Researcher: The target is a tail assembly protein: MTTNSPVVVTMKDIRACKMCSGGTRDFFRRHNMDWSKFLAEGLPEEQFIATGDAMAMQVVNKARERHGR

The starting nanobody, numbered sequentially along its chain, is: QVQLVESGGGLVQAGGSLRLSCAASGFTDPIVAMAWYRQAPGKEREWVAAIVIRYGDTRYADSVKGRFTISRDNAKNTVYLQMNSLKPEDTAVYYCNVNVRVSRITYSAYWGQGTQVTVSA

The predicted pose of the binder on its target:
């Protein structure tokens, strides 16, 4: 069964992609994504998808894998 | 075939307004998000604004917040960027970006050819 509910991306998914923490914070700033909210509870996958960034798409893929999707 | 057709660029005086359009056609996969980027001479391409299609949520770069508005026409798969109170710093080639869901776990990004916006002092 496939669910259409959004997957929540967290810091686990950033680490799974082996992305540099400084680059990740700069990415959030450039796209006006809430870093504090991300650290506290994560962000829905659509925010990452809306950036159009290839690395953001990799992070979403890791998050979906982690959730069995 | 997939097409992104950008329009609405031009030359305008500081304080003026322009409205950019990006018409998306030929997509067989669901569009999830659309965005505008810009690239000024000698600078890296920067994100300007985005809209999540499903919910209509919008986000803006701090440099344009309050001046630019992204919106869409659901019936036409068209996204707009209304640019008000233009400054010379807004001079750039503006690119449309469309993101589609290809499968459960795969997304694809498409880019337009760009439209020039020039803001004179």
């Amino acid at each position: 069964m496939t669910t259409n509910s959004p997957v929540v991306v967290t810091m686990k998914d950033i680490r799974a992609c082996k992305m540099c923490s400084g680059g990740t914070r700069d990415f959030f700033r450039r796209h006006n994504m809430d870093w504090s909210k991300f650290l506290a509870e994560g962000l829905p996958e659509e925010q990452f998808i809306a950036t159009g960034d290839a690395m953001a798409m990799q992070v979403v893929n890791k998050a979906r894998e982690r959730h069995g999707r | 075939q997939v097409q992104l057709v950008e329009s609405g660029g031009g030359l305008v005086q500081a304080g003026g307004s322009l409205r950019l359009s990006c018409a998306a056609s030929g997509f067989t996969d669901p569009i999830v998000a659309m965005a505008w980027y810009r690239q000024a001479p000698g600078k890296e391409r920067e994100w300007v604004a985005a809209i999540v299609i499903r919910y209509g949520d919008t986000r803006y770069a701090d440099s344009v917040k309050g001046r630019f508005t992204i919106s869409r026409d659901n019936a036409k798969n068209t996204v707009y960027l209304q640019m008000n109170s233009l400054k010379p710093e807004d001079t750039a080639v503006y690119y449309c970006n469309v993101n589609v869901r290809v499968s459960r776990i795969t997304y694809s990004a498409y880019w337009g050819q760009g439209t020039q916006v020039t803001v004179s002092a």

Modeller: All structures and outcomes here are computed predictions, untested by experiment.

Researcher: The first mutant combines R101D and I105E in the binder's CDR3. The starting design has no reliable placement on the target, so neither old residue has assignable contacts. What happens?

Modeller: The modelled interaction gets weaker, and the start remains the incumbent. The mutant's placement is also uncertain, so contacts cannot explain the loss.

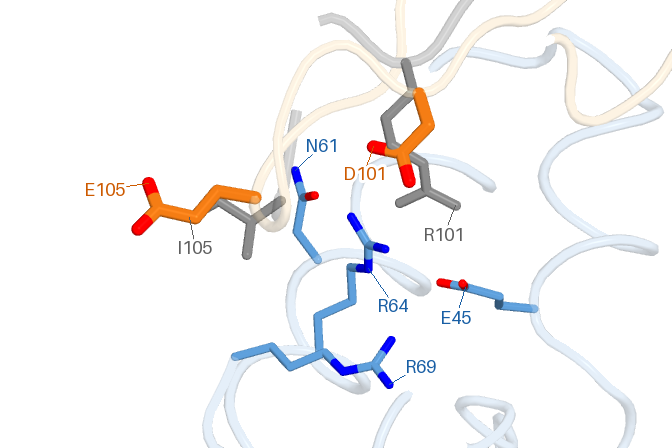
R101D and I105E near target E45, N61, R64 and R69, with old side chains gray, new ones orange and target residues blue. Dashes in these pictures mark polar contacts in a single prediction; the discussion ignores those that don't recur across predictions.

Researcher: What about I105R alone, replacing the same isoleucine?

Modeller: This is expected to be a stronger binder and becomes the incumbent. A defined pose appears, with R105 against target E65 and R69, hydrogen bonding to the latter's backbone. A long, positive hydrogen bond donor plausibly suits this spot between a glutamate and the chain's end.

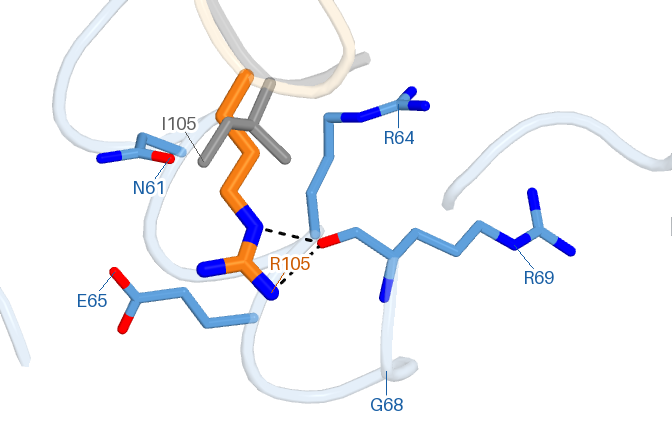
I105R with target N61, R64, E65 and R69.

Researcher: In CDR1, A33 rests on target A50. How does A33L fare?

Modeller: The predicted interaction is far weaker. The binder loses its defined pose, probably because leucine needs more room than two facing alanines leave.

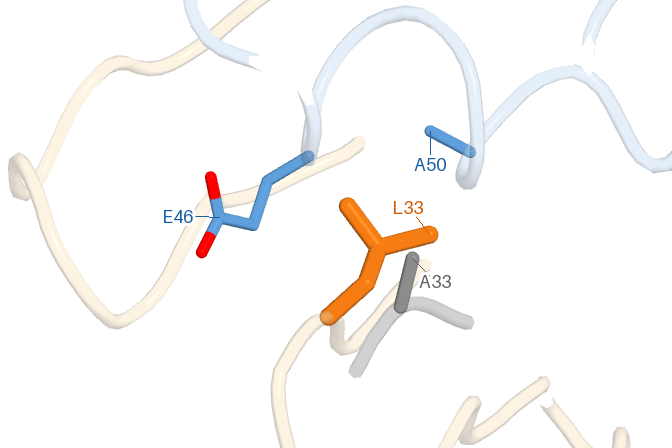
A33L with target E46 and A50.

Researcher: Suppose A33L comes with Y107R. In CDR3, Y107 hydrogen bonds to target E45 and R64 and lies against I49, M57 and V60.

Modeller: Again, a much weaker binder is expected, and it cannot be placed reliably. A33L already does that alone, so we learn only that Y107R does not rescue it.

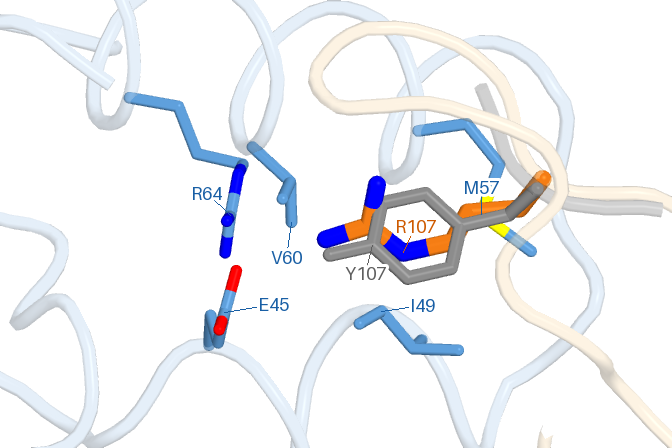
Y107R overlaid on the earlier design's pose, with target E45, I49, M57, V60 and R64.

Researcher: R105E reverses the charge of the binder residue touching target E65 and R69. What follows?

Modeller: The modelled interaction weakens, and the pose becomes uncertain. Glutamate cannot donate arginine's hydrogen bond and may be repelled by target E65.

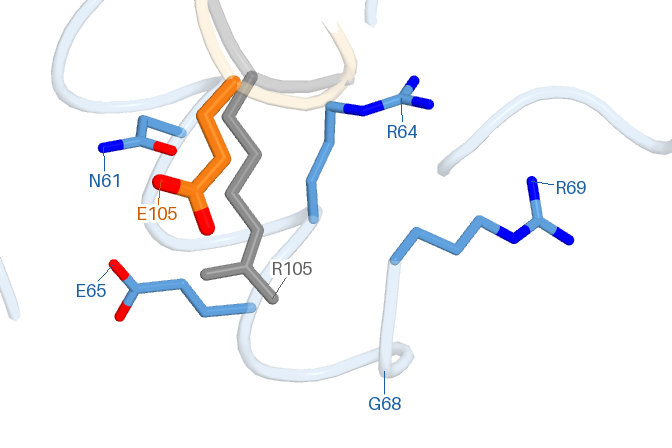
R105E overlaid on the earlier design's pose, with target N61, E65 and R69.

Researcher: What about T106S with Y107H? Binder T106 has no consistent partner, while Y107 spans the target's patch around I49 and M57.

Modeller: The modelled interaction gets much stronger, and both substitutions join the incumbent. H107 still covers target I49 and M57 and hydrogen bonds to N61, which binder S106 just grazes. Elsewhere, binder R59 meets target Q47, binder A109 meets target G52, and the backbone of binder R105 bonds to target N61. The smaller ring may let the loop settle closer, though this pair cannot apportion the credit.

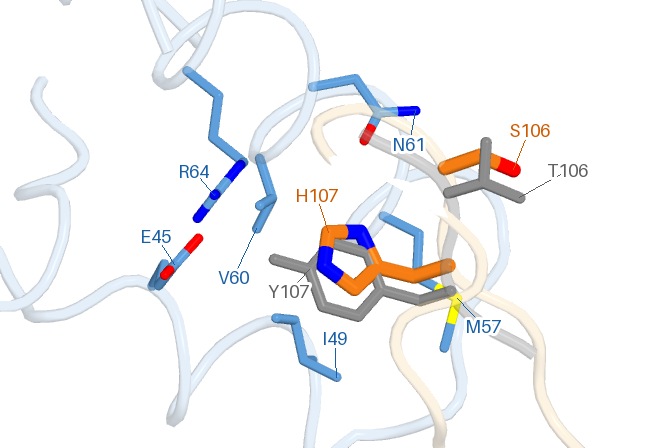
T106S and Y107H with target I49, M57, N61 and R64.

Researcher: In CDR2, Y55 leans on target P6. What does Y55D do?

Modeller: It strengthens the predicted interaction and is carried forward. D55 has no lasting target contact, but neighbouring R54 takes over at target P6 and gives up a hydrogen bond to the backbone of target N4. The benefit may be indirect, through repositioning that arginine.

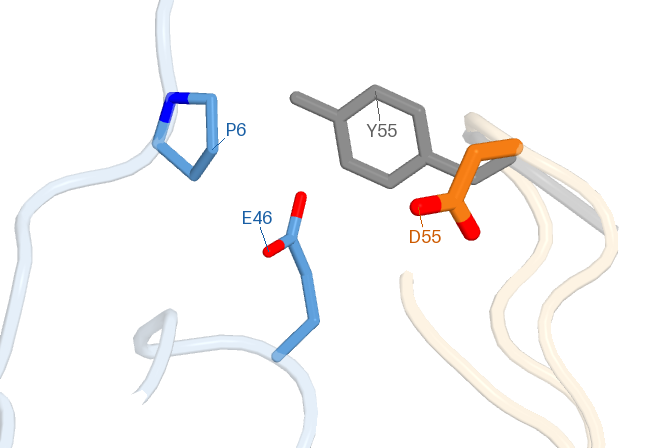
Y55D with target P6 and E46.

Researcher: Binder A109 in CDR3 now sits against target G52. And A109D?

Modeller: Expect a far weaker binder. No dependable pose remains, perhaps because such a close approach to glycine leaves neither room nor water for a carboxylate.

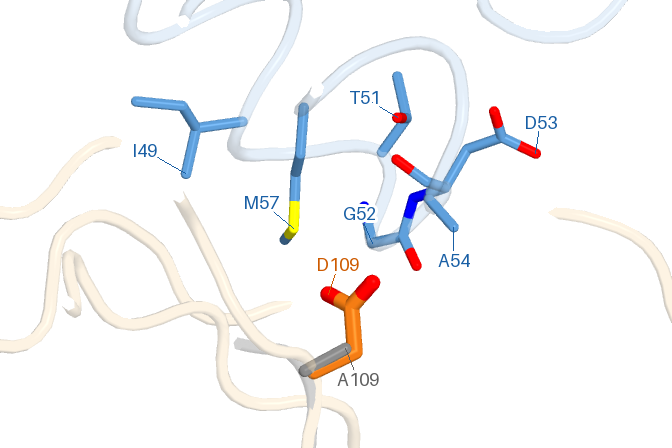
A109D overlaid on the earlier design's pose, with target G52, D53 and M57.

Researcher: H107Y restores the binder's tyrosine where histidine covers target I49 and M57. How does that compare?

Modeller: The modelled interaction gets weaker, so histidine stays. Tyrosine keeps both contacts, adds target V60 and hydrogen bonds to target R64, but binder R101 loses its salt bridge with target E45. The larger ring may disturb that pairing. This also suggests histidine contributes to the earlier joint gain.

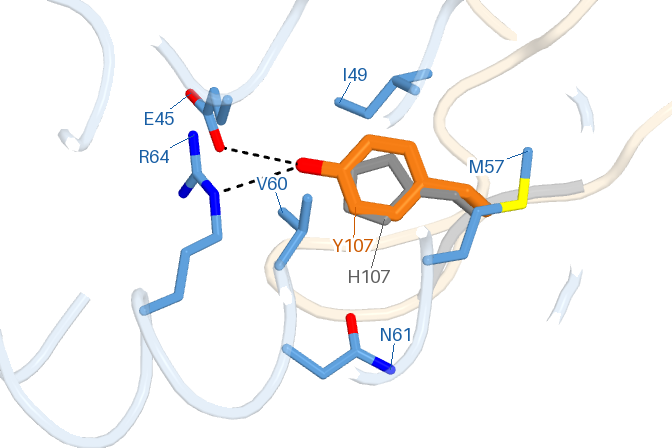
H107Y with target E45, I49, M57, V60 and R64.

Researcher: And H107Y together with R105N? Binder R105 touches target E65 and has hydrogen bonds with N61 and R69.

Modeller: Predicted binding falls far below the incumbent's. Y107 lies on the hydrophobic patch and bonds to target E45 and R64, while N105 only brushes target N61, R64 and R69. The loss exceeds that from H107Y alone, suggesting asparagine is too short to replace arginine.

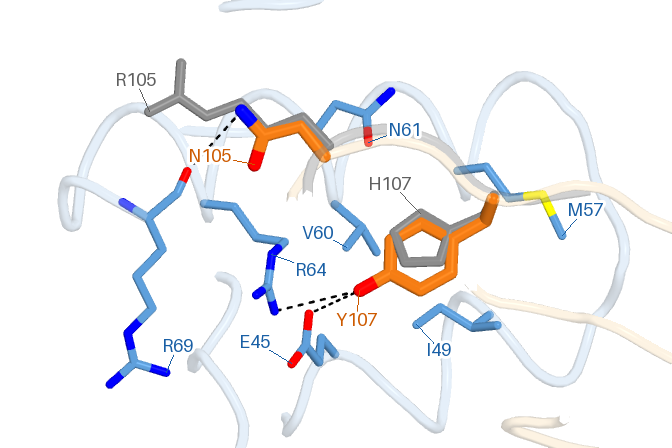
R105N and H107Y with target E45, M57, N61, R64 and R69.

Researcher: Consider V52H with N99L. In CDR2, V52 touches target E46. In CDR3, N99 hydrogen bonds to the target backbone at I49 and A50 and contacts I49 and M57.

Modeller: This pair is expected to bind much more weakly. The pose changes, leaving H52 without a regular partner and L99 just skimming target M57. Leucine's side chain cannot make those hydrogen bonds, and histidine may fit poorly in valine's place, but their effects cannot be separated.

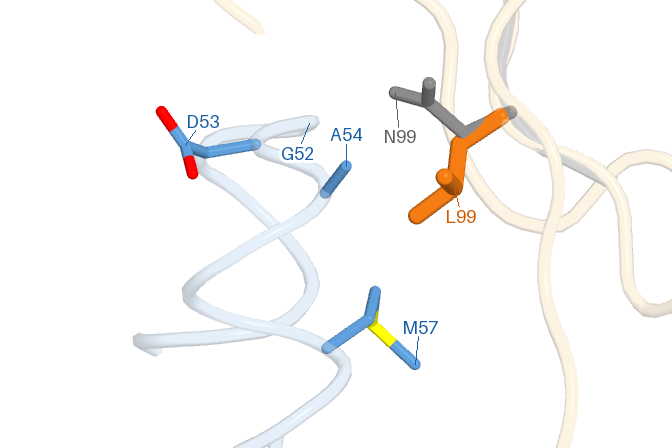
N99L with the old binder overlaid on the new pose, near target G52, D53, A54 and M57.

Researcher: R105Y puts a ring where the binder's arginine meets target N61, E65 and R69. What is the result?

Modeller: A large weakening of the modelled interaction. Tyrosine rests against target R64 and E65, but the hydrogen bonds to N61 and R69 disappear. Bulk alone apparently cannot replace arginine's reach and polar tip.

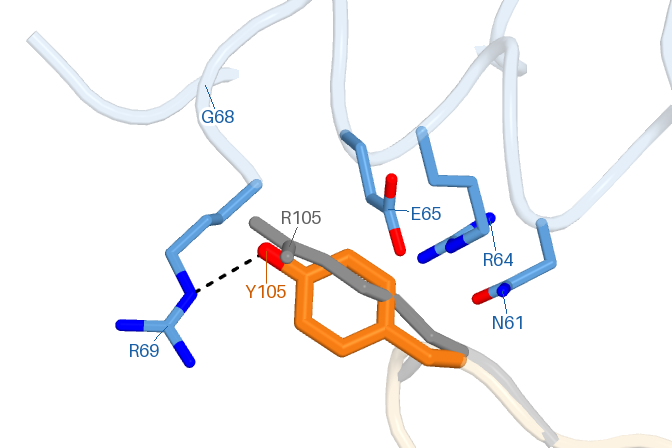
R105Y with target N61, R64, E65 and R69.

Researcher: In CDR1, V32 nestles against target E46 and I49. What about V32H?

Modeller: The computed interaction gets far weaker, with no trustworthy placement. A larger, polar ring probably fits badly where compact valine meets the target's isoleucine.

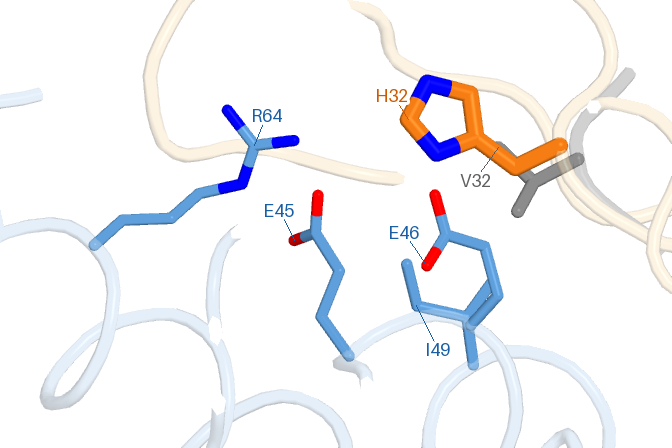
V32H with target E45, E46 and I49.

Researcher: A35, also in CDR1, makes only glancing contact with target A50. How does A35L do?

Modeller: It is expected to be a much weaker binder, and its pose is unresolved. Light contact need not mean spare room: leucine may crowd the interface or the nanobody's own side chains.

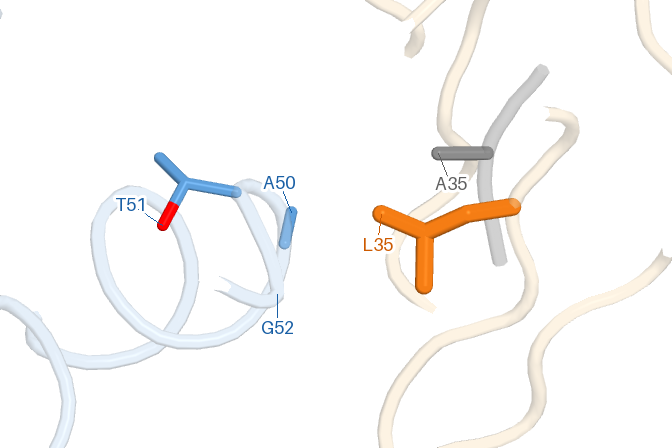
A35L with target A50, T51 and G52.

Researcher: In CDR2, R54 touches target P6 and forms a salt bridge with E46. What happens with R54M?

Modeller: Modelled binding weakens sharply. Methionine makes no persistent target contact, even with P6, suggesting that the charge pairing holds this side chain in place.

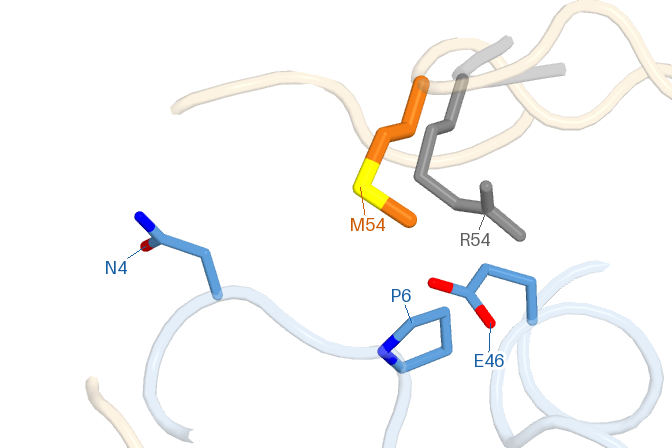
R54M with target N4, P6 and E46.

Researcher: R59 in CDR2 lies along target Q47 and hydrogen bonds to the backbones of H31 and Q47. And R59D?

Modeller: The prediction is a far weaker binder, without a settled pose. Aspartate is short and cannot donate hydrogen bonds to backbone carbonyls, which likely explains the loss.

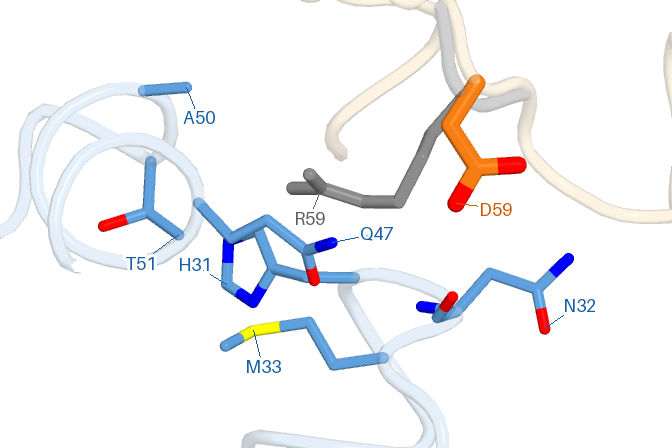
R59D overlaid on the earlier design's pose, with target H31, N32 and Q47.

Researcher: Which design comes out best overall?

Modeller: The incumbent carrying Y55D, I105R, T106S and Y107H, which has a confidently predicted interface and is expected to be a far stronger binder than the start: QVQLVESGGGLVQAGGSLRLSCAASGFTDPIVAMAWYRQAPGKEREWVAAIVIRDGDTRYADSVKGRFTISRDNAKNTVYLQMNSLKPEDTAVYYCNVNVRVSRRSHSAYWGQGTQVTVSA

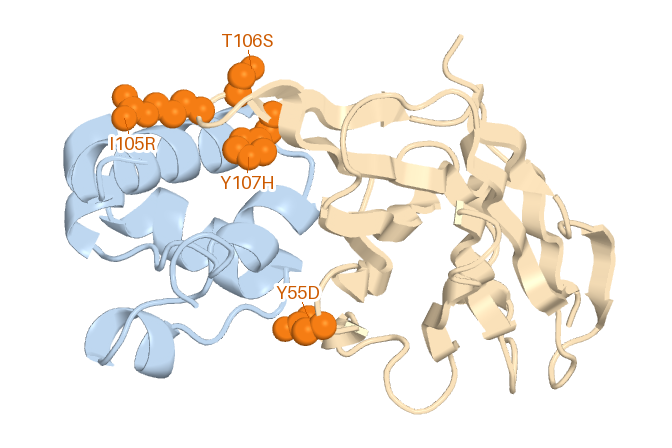
The whole final complex, with the target pale blue, the binder pale orange and side chains differing from the start as orange spheres.

Researcher: What does this target want from a binder?

Modeller: The predictions favor compact side chains over the target's I49, A50, G52 and M57: binder V32, A33, A35 and A109, with histidine preferred to tyrosine at 107. Binder N99 bonds to the backbone there, though its contribution is not isolated.

Around that centre they favor binder arginines: R54 pairs with target E46, while R59 and R105 reach the target's backbone. Binder R101 adds a salt bridge to target E45. Framework residues Y37, W47, Y60 and D62 contact the target around H31 and N32, but no mutant probes them.

The predictions argue against extra bulk at binder positions 32, 33 and 35, against removing the arginines at 54, 59 and 105, and against acidic side chains at 59, 105 and 109. The one favored new acid, D55, has no stable contact with the target.